Side-chain changes in a nanobody against a bacterial DUF4007 domain-containing protein

The starting design was a 116-residue nanobody, modelled with all three CDR loops and part of its framework against a largely helical face of a bacterial DUF4007 domain-containing protein. Every structure here was computed, and every verdict on binding is a prediction drawn from the modelled interface, not a measurement.

Target sequence: MKNRQSRLDTMERLGFKQSKAGAHLARTMMLDELTSLLAYVDRLEATRADYEKAIKEDNCLGKPSAKARALTARHLVDLYALDPSVALFRNLLFFWKRDPEGRKLLALLCAYARDPILRLSAPIIQNSSPGQAISTQDMADLIEKTFPGRFSPAMLKSAAQNLNGTWTSSGHLIGKRNKFRSKASPTAGAVAYALLLGYLTGAGGLGLFGTEYASLLDCGRDKAIDLAEEAARRGWITFKRVGDVIELGFRNLTTDTEREWLRELC

Starting nanobody: EVQLVESGGGLVQAGGSLRLFCAASGFIVFFGAIAWLRQAPGKRREWVALIDSLDFIFYADSVKDRFTISRDNAKNTVSLQMNSLKPEDTAIYFCARLAMGKGLLWGQGTQVTVSS

Here is the predicted structure of the unmutated complex.
Amino acid sequence: MKNRQSRLDTMERLGFKQSKAGAHLARTMMLDELTSLLAYVDRLEATRADYEKAIKEDNCLGKPSAKARALTARHLVDLYALDPSVALFRNLLFFWKRDPEGRKLLALLCAYARDPILRLSAPIIQNSSPGQAISTQDMADLIEKTFPGRFSPAMLKSAAQNLNGTWTSSGHLIGKRNKFRSKASPTAGAVAYALLLGYLTGAGGLGLFGTEYASLLDCGRDKAIDLAEEAARRGWITFKRVGDVIELGFRNLTTDTEREWLRELC
Amino acid sequence: EVQLVESGGGLVQAGGSLRLFCAASGFIVFFGAIAWLRQAPGKRREWVALIDSLDFIFYADSVKDRFTISRDNAKNTVSLQMNSLKPEDTAIYFCARLAMGKGLLWGQGTQVTVSS
């Protein structure tokens, strides 16, 4: 449909990816590499070319070959865009600097918005009770059911390990060889970023807490509201409550152009 | 109060069609990931279809090309069009979504019975 395609085009400009292929088929969300890269390129105005130069030419991530550096750069771009003109990455940087305790969830949220394979895996995690074992086989079965006959058993196992590795890095799982459902630790910045992602897809008011992004915070609505109010006290977002009506604003996190794109979809 | 209610189940002959509906109250389906699952007697629930807020859609291999998931934002529903039904499609069908702090939120289910 034309209105559906216009919405998807706008979401892609904002940094969301519907994408037919996901980075998790080959990699985790690469949290350690992202952390090292953002520590090395510590400038808000840095372009994608600056990030790519840092990885490929400066070898800031210490990869053993030019091929490994090029693959690393490609996967980090796939996961995070690495382009501050893109709303998802610009705001990842904003909260990354201001909310270091939230970095695990910030990275997950950005990767989730950009990787359909990671999105596909979330119900397995969310349907699991604390302490429940999560097997590599459950993840491999999910991938095979989604893409039947596309991948060898070895490739399925590797992709499944990457998914479980990402959910471990985010705090939703714990363990080494055997993974178990844990509970992620939401922060004011992680909550604000999750709410921003929902806003960019068109949600508002209390609906911001009912999005798939908010569900990744691993906390109840009351806790998320408390953290959103903390984010507002820090000036990151605006938060107004009158009785049962909640209004959140994201003017400090969006450009006039981006807000115009969102208005045109209405 | 947040609820999911399935409807549209029934008895149908093999080769027939049914359309299931998942109606939501207390939240907006457009902004969530909604899945259909099914449970045959004596078996575990299995994934059937999913649609997320970016319109990424996946189907279990057993239903691919026969079932179609869709959203109706005006009615706040998700539907599952089931064509070319087989006896092995007989199950209770549930819709579910990711819920803040509660894991998956489930409906009560609707029975689909496919006679040979």
């Amino acid at each position: 449909m034309k209105n559906r395609q216009s919405r998807l085009d706008t979401m892609e400009r904002l940094g969301f990816k519907q994408s037919k292929a996901g980075a998790h088929l080959a990699r985790t969300m690469m949290l350690d590499e992202l952390t090292s890269l953002l520590a090395y390129v510590d400038r808000l105005e840095a372009t994608r070319a600056d990030y790519e130069k840092a990885i490929k030419e400066d070898n800031c991530l210490g990869k053993p070959s030019a091929k490994a550096r090029a693959l690393t750069a490609r996967h980090l771009v796939d996961l995070y865009a690495l382009d501050p003109s893109v709303a998802l990455f610009r705001n990842l940087l904003f909260f990354w600097k201001r909310d270091p305790e939230g970095r695990k969830l910030l990275a997950l949220l950005c990767a989730y918005a950009r990787d359909p394979i990671l999105r596909l895996s979330a119900p397995i995690i969310q349907n699991s009770s604390p302490g429940q074992a999560i097997s590599t086989q459950d993840m491999a079965d999910l991938i095979e059911k989604t893409f039947p006959g596309r991948f060898s058993p070895a490739m399925l196992k590797s992709a499944a390990q990457n998914l479980n590795g990402t959910w471990t890095s985010s705090g939703h799982l714990i363990g080494k060889r055997n993974k178990f459902r844990s509970k992620a630790s939401p922060t004011a910045g992680a909550v604000a970023y999750a709410l921003l992602l929902g806003y960019l897809t068109g949600a508002g008011g209390l609906g911001l807490f009912g999005t798939e992004y908010a569900s990744l915070l691993d906390c109840g609505r009351d806790k998320a509201i408390d953290l959103a109010e903390e984010a507002a006290r820090r000036g990151w977002i605006t938060f107004k409550r009158v009785g049962d009506v909640i209004e959140l604003g994201f003017r400090n996190l969006t450009t006039d152009t981006e807000r115009e794109w969102l208005r045109e979809l209405c | 109060e947040v609820q999911l209610v399935e409807s549209g189940g029934g008895l149908v002959q093999a080769g027939g069609s049914l359309r299931l509906f998942c109606a939501a109250s207390g939240f907006i389906v457009f902004f969530g990931a909604i899945a259909w699952l099914r449970q045959a007697p004596g078996k575990r629930r299995e994934w059937v279809a999913l649609i997320d807020s970016l319109d990424f859609i996946f189907y279990a291999d057993s239903v691919k090309d026969r079932f179609t998931i869709s959203r109706d934002n005006a009615k706040n529903t998700v539907s599952l069009q089931m064509n070319s039904l087989k006896p092995e499609d007989t199950a209770i069908y549930f819709c579910a979504r990711l819920a803040m702090g509660k894991g998956l939120l489930w409906g009560q289910g609707t029975q689909v019975t496919v006679s040979s």

Residues are numbered sequentially along each chain, not by an antibody scheme. CDR1 lay against target Arg7 and the loop from Thr201 to Ala203, while CDR2 formed salt bridges with target Arg4 and Arg119. CDR3 covered the helix around target Pro123 and set its Met100 among target Ala214, Gly220, Arg221 and Ala224. All mutations below are in the nanobody.

The first design, Phe30→Arg, replaced a CDR1 ring that rested on target Arg7. Grafting it onto the starting nanobody improved the predicted grip, and it became the running best. The new arginine only grazed target Gly202, and binder Arg71 now lay near the like-charged target Arg7, so the contacts did not explain the gain.

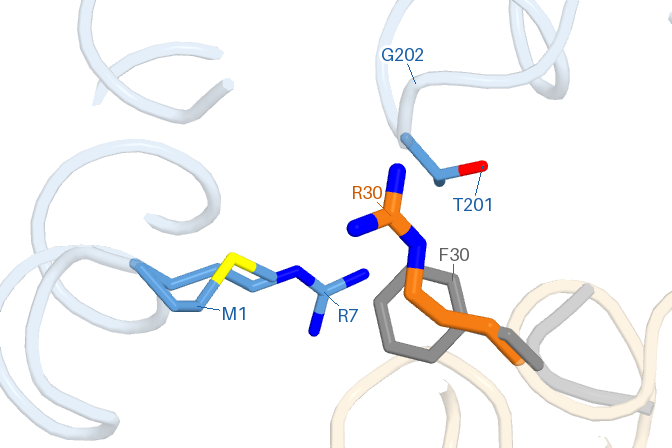
Phe30→Arg, with the old side chain in gray, the new one in orange, and target residues including Arg7, Thr201 and Gly202 in blue. In every panel, a dashed line is a polar contact in that particular model; some don't hold up in repeat predictions, and the text doesn't count them.

Gly103→Asn added a side chain where CDR3 had just brushed target Gln126. This variant was predicted to bind far less strongly and was set aside. The asparagine hydrogen-bonded to target Lys145, but the nanobody shifted, losing backbone hydrogen bonds with target Glu212 and Gln18. The new bond probably could not repay that disturbance.

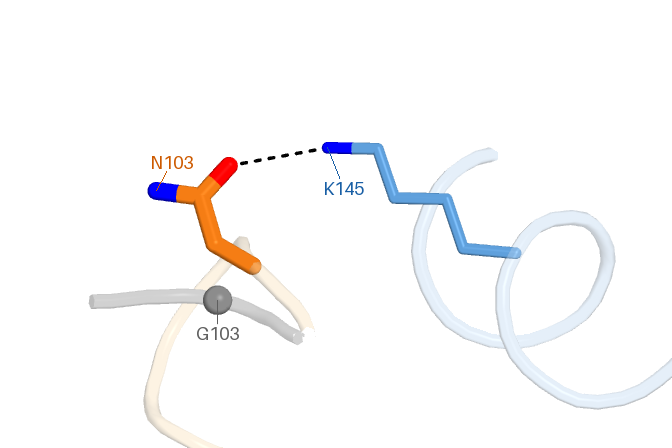
Gly103→Asn beside target Lys145, with the old binder laid onto the new pose.

Next came Ala33→Tyr, at a CDR1 alanine that scarcely reached target Glu212. The result was a tighter predicted binder and became the running best. The tyrosine lay against target Arg119, Pro123 and Glu212 and hydrogen-bonded to the Arg119 backbone, while binder Met100 gained contact with target Phe209 and Leu217. The ring likely filled unused space, with its hydroxyl providing a polar anchor.

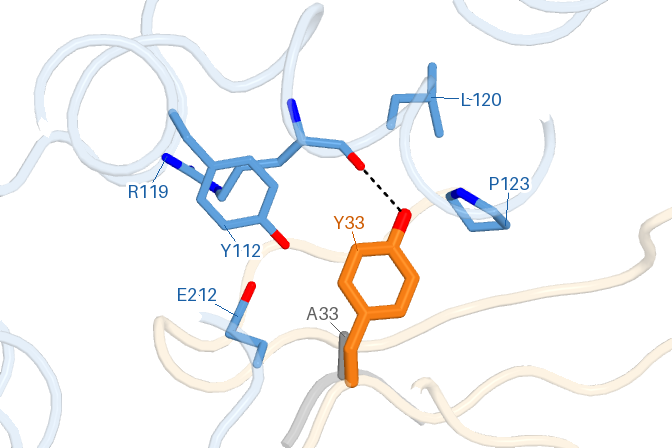
Ala33→Tyr among target Arg119, Pro123 and Glu212.

Gly32→Asn altered the neighbouring residue, also in faint contact with target Glu212. When it was introduced, computed binding weakened sharply, so glycine stayed. The asparagine hydrogen-bonded to the backbone of target Gly210, and binder Met100 lost target Leu217. These small changes hardly accounted for the drop; the loop may need glycine's backbone freedom.

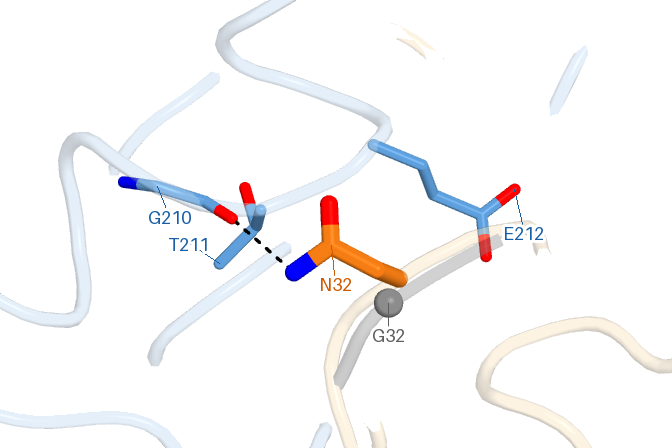
Gly32→Asn beside target Gly210, Thr211 and Glu212.

Leu50→Tyr enlarged a CDR2 residue that leaned on target Leu120. As a result, predicted affinity decreased greatly, and leucine was retained. The tyrosine still met Leu120, but binder Tyr33 lost its hydrogen bond and its packing with target Arg119 and Glu212. The added ring probably crowded Tyr33 out of place.

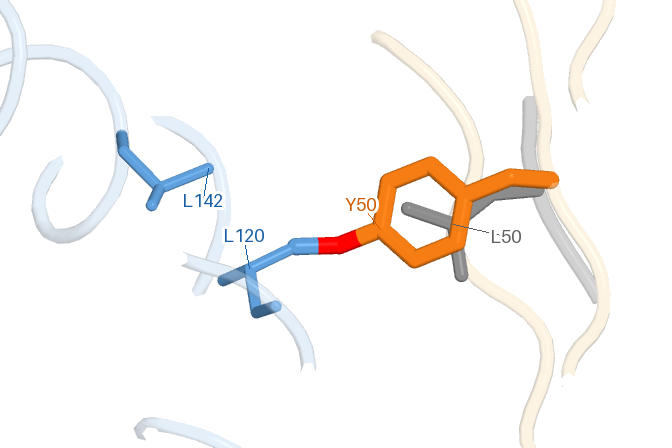
Leu50→Tyr with target Leu120 and Leu142.

Asp55→Lys reversed the charge of a CDR2 residue that had a salt bridge with target Arg4 and a backbone hydrogen bond to target Gln18. Adding it to the running best left the modelled grip about the same, and it was not adopted. The lysine lay against Arg4 despite their like charges, and the Gln18 bond survived. The salt bridge was apparently worth little, though new contacts elsewhere may have compensated.

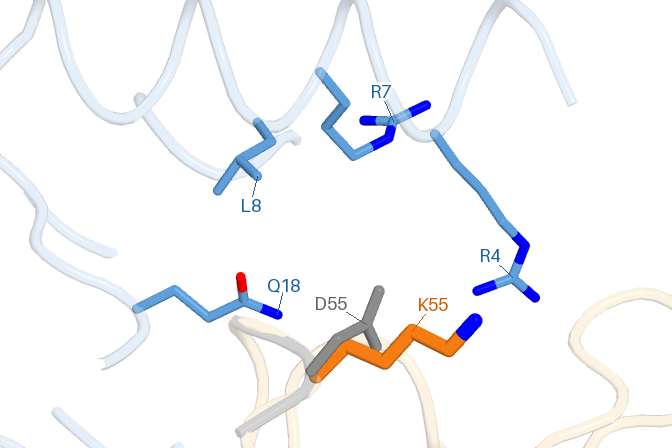
Asp55→Lys near target Arg4, Arg7 and Gln18.

Leu98→Phe changed a CDR3 residue seated on target Pro123 and Gln126. The variant was expected to bind much less strongly and was dropped. The ring touched target Gln126 and Ser215 but left Pro123, and binder Tyr33 again lost its hold on target Arg119 and Glu212. As at position 50, extra bulk seemed to come at Tyr33's expense.

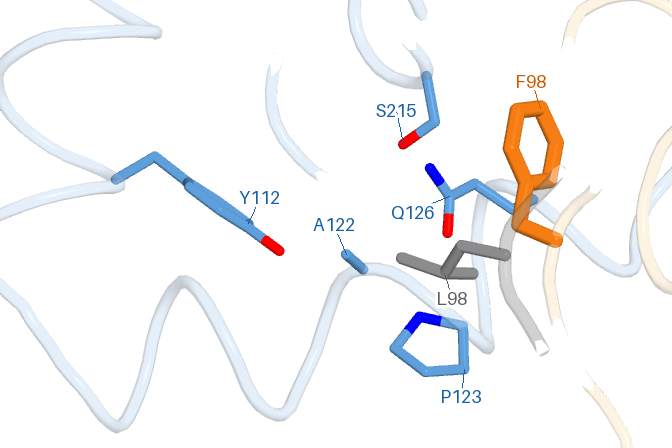
Leu98→Phe among target Pro123, Gln126 and Ser215.

The next design was Gly101→Gln, at a CDR3 glycine whose backbone hydrogen-bonded to that of target Cys219. It was a far looser predicted binder than the running best and went no further. The glutamine touched target Gly220, but the backbone bond was gone. Glycine probably let the two main chains approach in a way that glutamine could not.

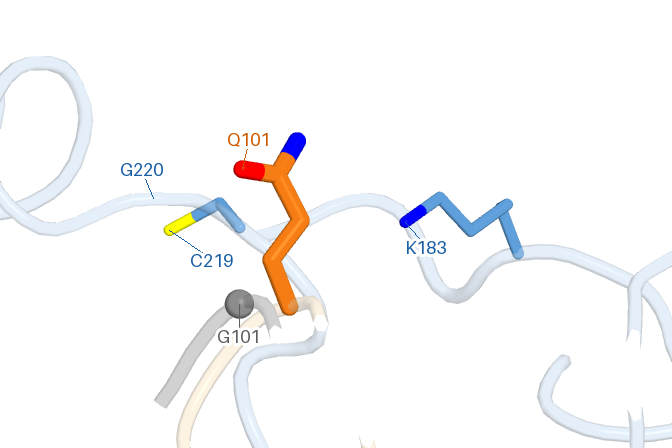
Gly101→Gln beside target Cys219 and Gly220.

Tyr33→Arg exchanged the ring lying on target Arg119, Pro123 and Glu212 for a flexible, positive side chain. With it in place, predicted binding weakened drastically, so tyrosine stayed. The nanobody could not be placed reliably, leaving no contacts to interpret. Lost ring packing and repulsion from target Arg119 were plausible causes.

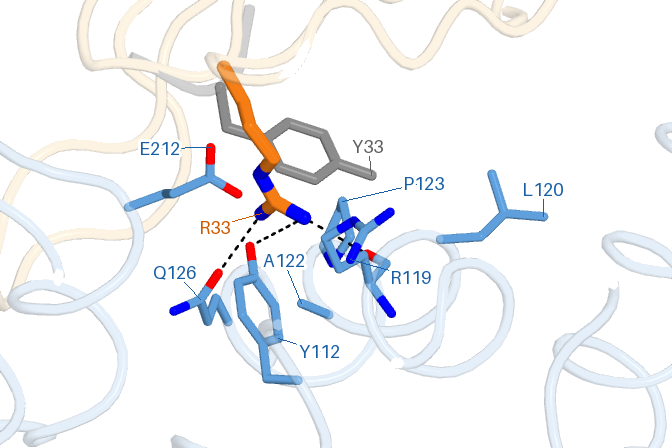
The site of Tyr33→Arg, with target Arg119, Pro123 and Glu212.

Gly103→Ser put a small polar side chain on the glycine bordering target Gln126. Computed affinity fell steeply as a result, and the mutation was discarded. The serine only skimmed target Gln126, Asn127 and Ser128, while binder Asp55 lost its bond to target Gln18. Since asparagine also fared badly, this turn probably needs glycine's flexibility or small size.

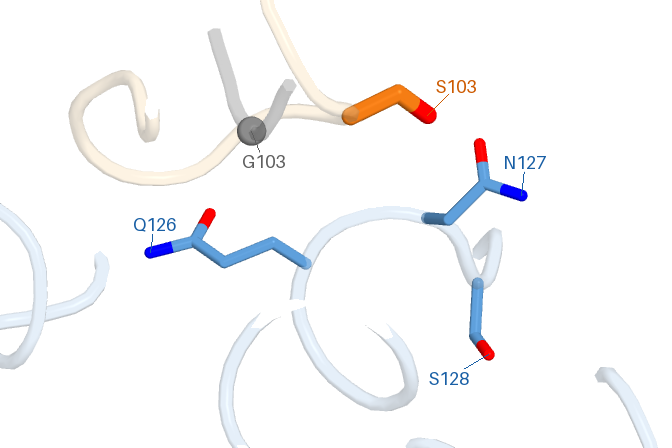
Gly103→Ser alongside target Gln126, Asn127 and Ser128.

Leu104→Ala shortened a CDR3 side chain resting against target Asn127. Grafted onto the running best, it greatly loosened the predicted grip and was rejected. No trustworthy arrangement of the complex emerged, so the cause was uncertain. The leucine may support CDR3's shape as well as touch the target.

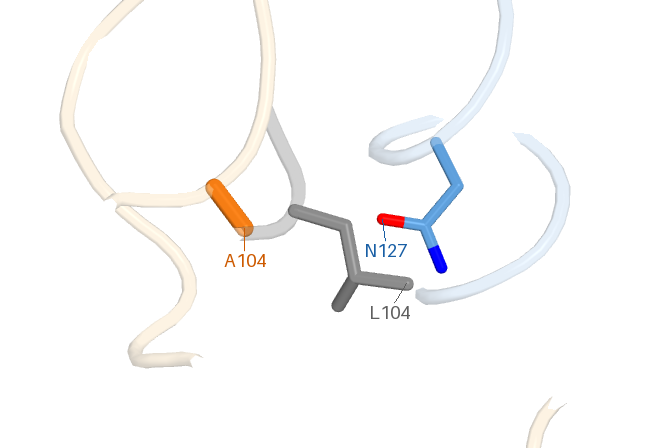
The site of Leu104→Ala, with target Asn127.

Phe58→Ala removed a CDR2 ring that contacted target Leu120, Lys145 and Thr146. This variant was predicted to bind more strongly and became the running best. The alanine hardly reached the target, but framework Trp47 traded target Pro123 for Thr146, and binder Asp61 gained a main-chain hydrogen bond with target Lys145. Removing the ring may have let the framework settle closer.

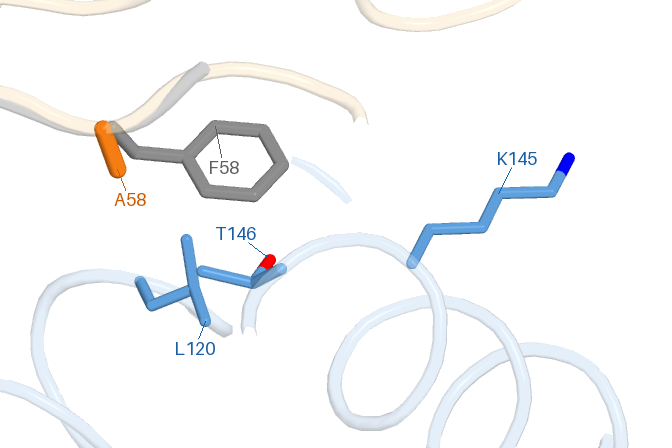
Phe58→Ala with target Leu120, Lys145 and Thr146.

Then came Asp55→Glu, lengthening the acid that engaged target Arg4 and Gln18. The design was modelled as about as tight a binder as the running best, which kept its aspartate. Glutamate preserved the backbone bond to Gln18 but lost the salt bridge, again suggesting that the charge pair mattered little.

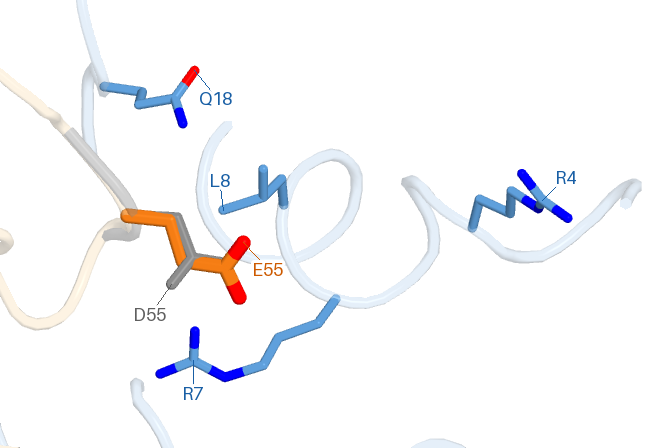
Asp55→Glu near target Arg4, Arg7 and Gln18.

Tyr33→Ile placed a branched hydrocarbon where the ring had spanned target Arg119, Pro123 and Glu212. Once it was introduced, predicted binding weakened, and tyrosine was kept. Isoleucine reached only Glu212, and binder Leu98 lost target Pro123. Together with alanine and arginine, it suggested that this site rewards tyrosine's combination of reach, flat surface and hydrogen bonding.

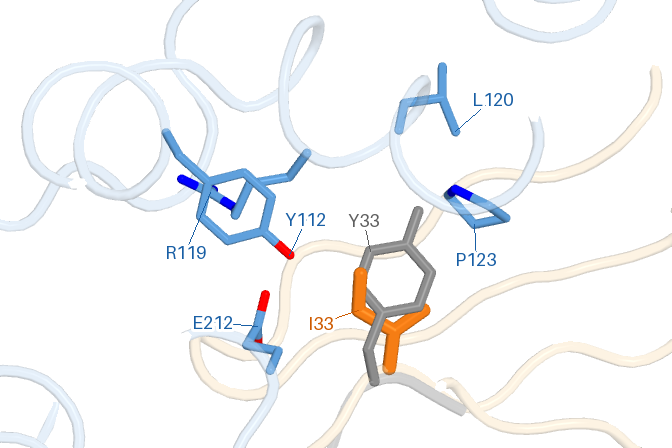
Tyr33→Ile among target Arg119, Pro123 and Glu212.

Phe31→His changed a CDR1 residue that covered target Thr201, Gly202 and Ala203 and shared a main-chain hydrogen bond with target Glu212. Predicted affinity roughly held, and phenylalanine remained. Histidine kept all but the Thr201 contact, and binder Glu46 gained a salt bridge with target Lys145. Either ring seemed adequate against this target loop.

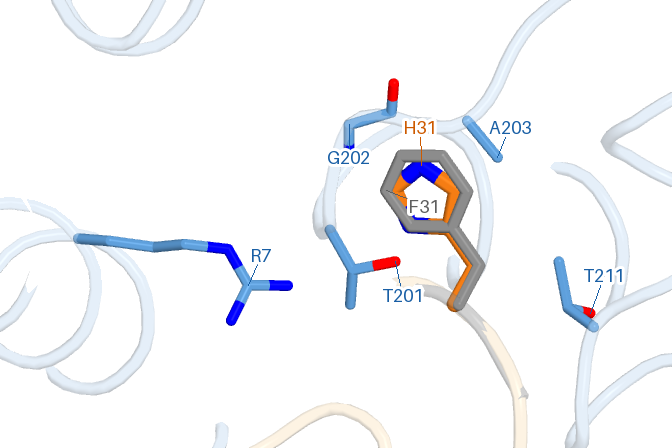
Phe31→His beside target Thr201, Gly202 and Ala203.

Arg30→Gly removed a side chain that by now sat near the like-charged target Arg7. Adding this mutation to the running best loosened its predicted grip, so arginine stayed. Glycine made only glancing contact with Arg7, binder Phe31 lost its backbone bond with target Glu212, and binder Met100 lost target Leu217. Arginine may favor a useful CDR1 shape better than either glycine or phenylalanine does.

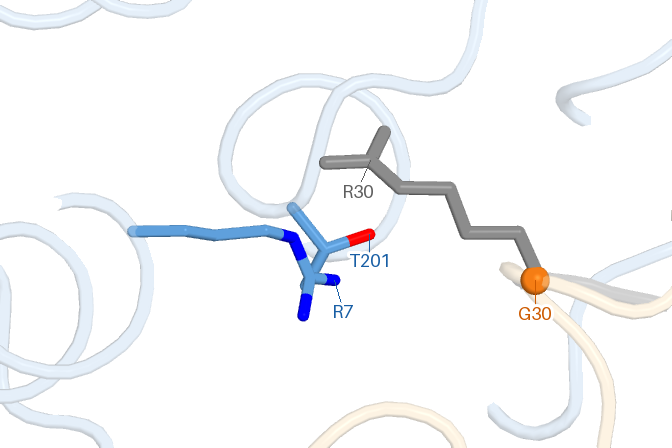
Arg30→Gly with target Arg7 and Thr201.

The best design overall was Phe30→Arg/Ala33→Tyr/Phe58→Ala. It was predicted to bind far better than the start, and its interface was modelled with confidence.

Final nanobody: EVQLVESGGGLVQAGGSLRLFCAASGFIVRFGYIAWLRQAPGKRREWVALIDSLDFIAYADSVKDRFTISRDNAKNTVSLQMNSLKPEDTAIYFCARLAMGKGLLWGQGTQVTVSS

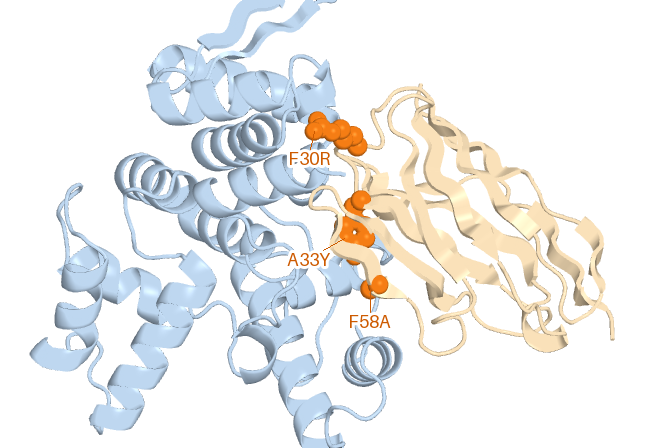
The whole final complex, with the target in pale blue, the binder in pale orange and the side chains that differ from the start as orange spheres.

For this target, the predictions favored tyrosine at binder position 33, spanning target Arg119, Pro123 and Glu212. They favored leucines at binder positions 50, 98 and 104, glycines at 32, 101 and 103, a small residue at 58 and, for less clear reasons, arginine at 30. Position 31 accepted either phenylalanine or histidine, and position 55 either charge. Binder Met100 in its largely nonpolar patch, binder Asp52 paired with target Arg119, and binder Ser53 bonded to target Glu212 also formed part of the interface, though none was varied. The changes to avoid were aromatic bulk at 50 or 98, side chains on those loop glycines, and the loss of Tyr33 or Leu104.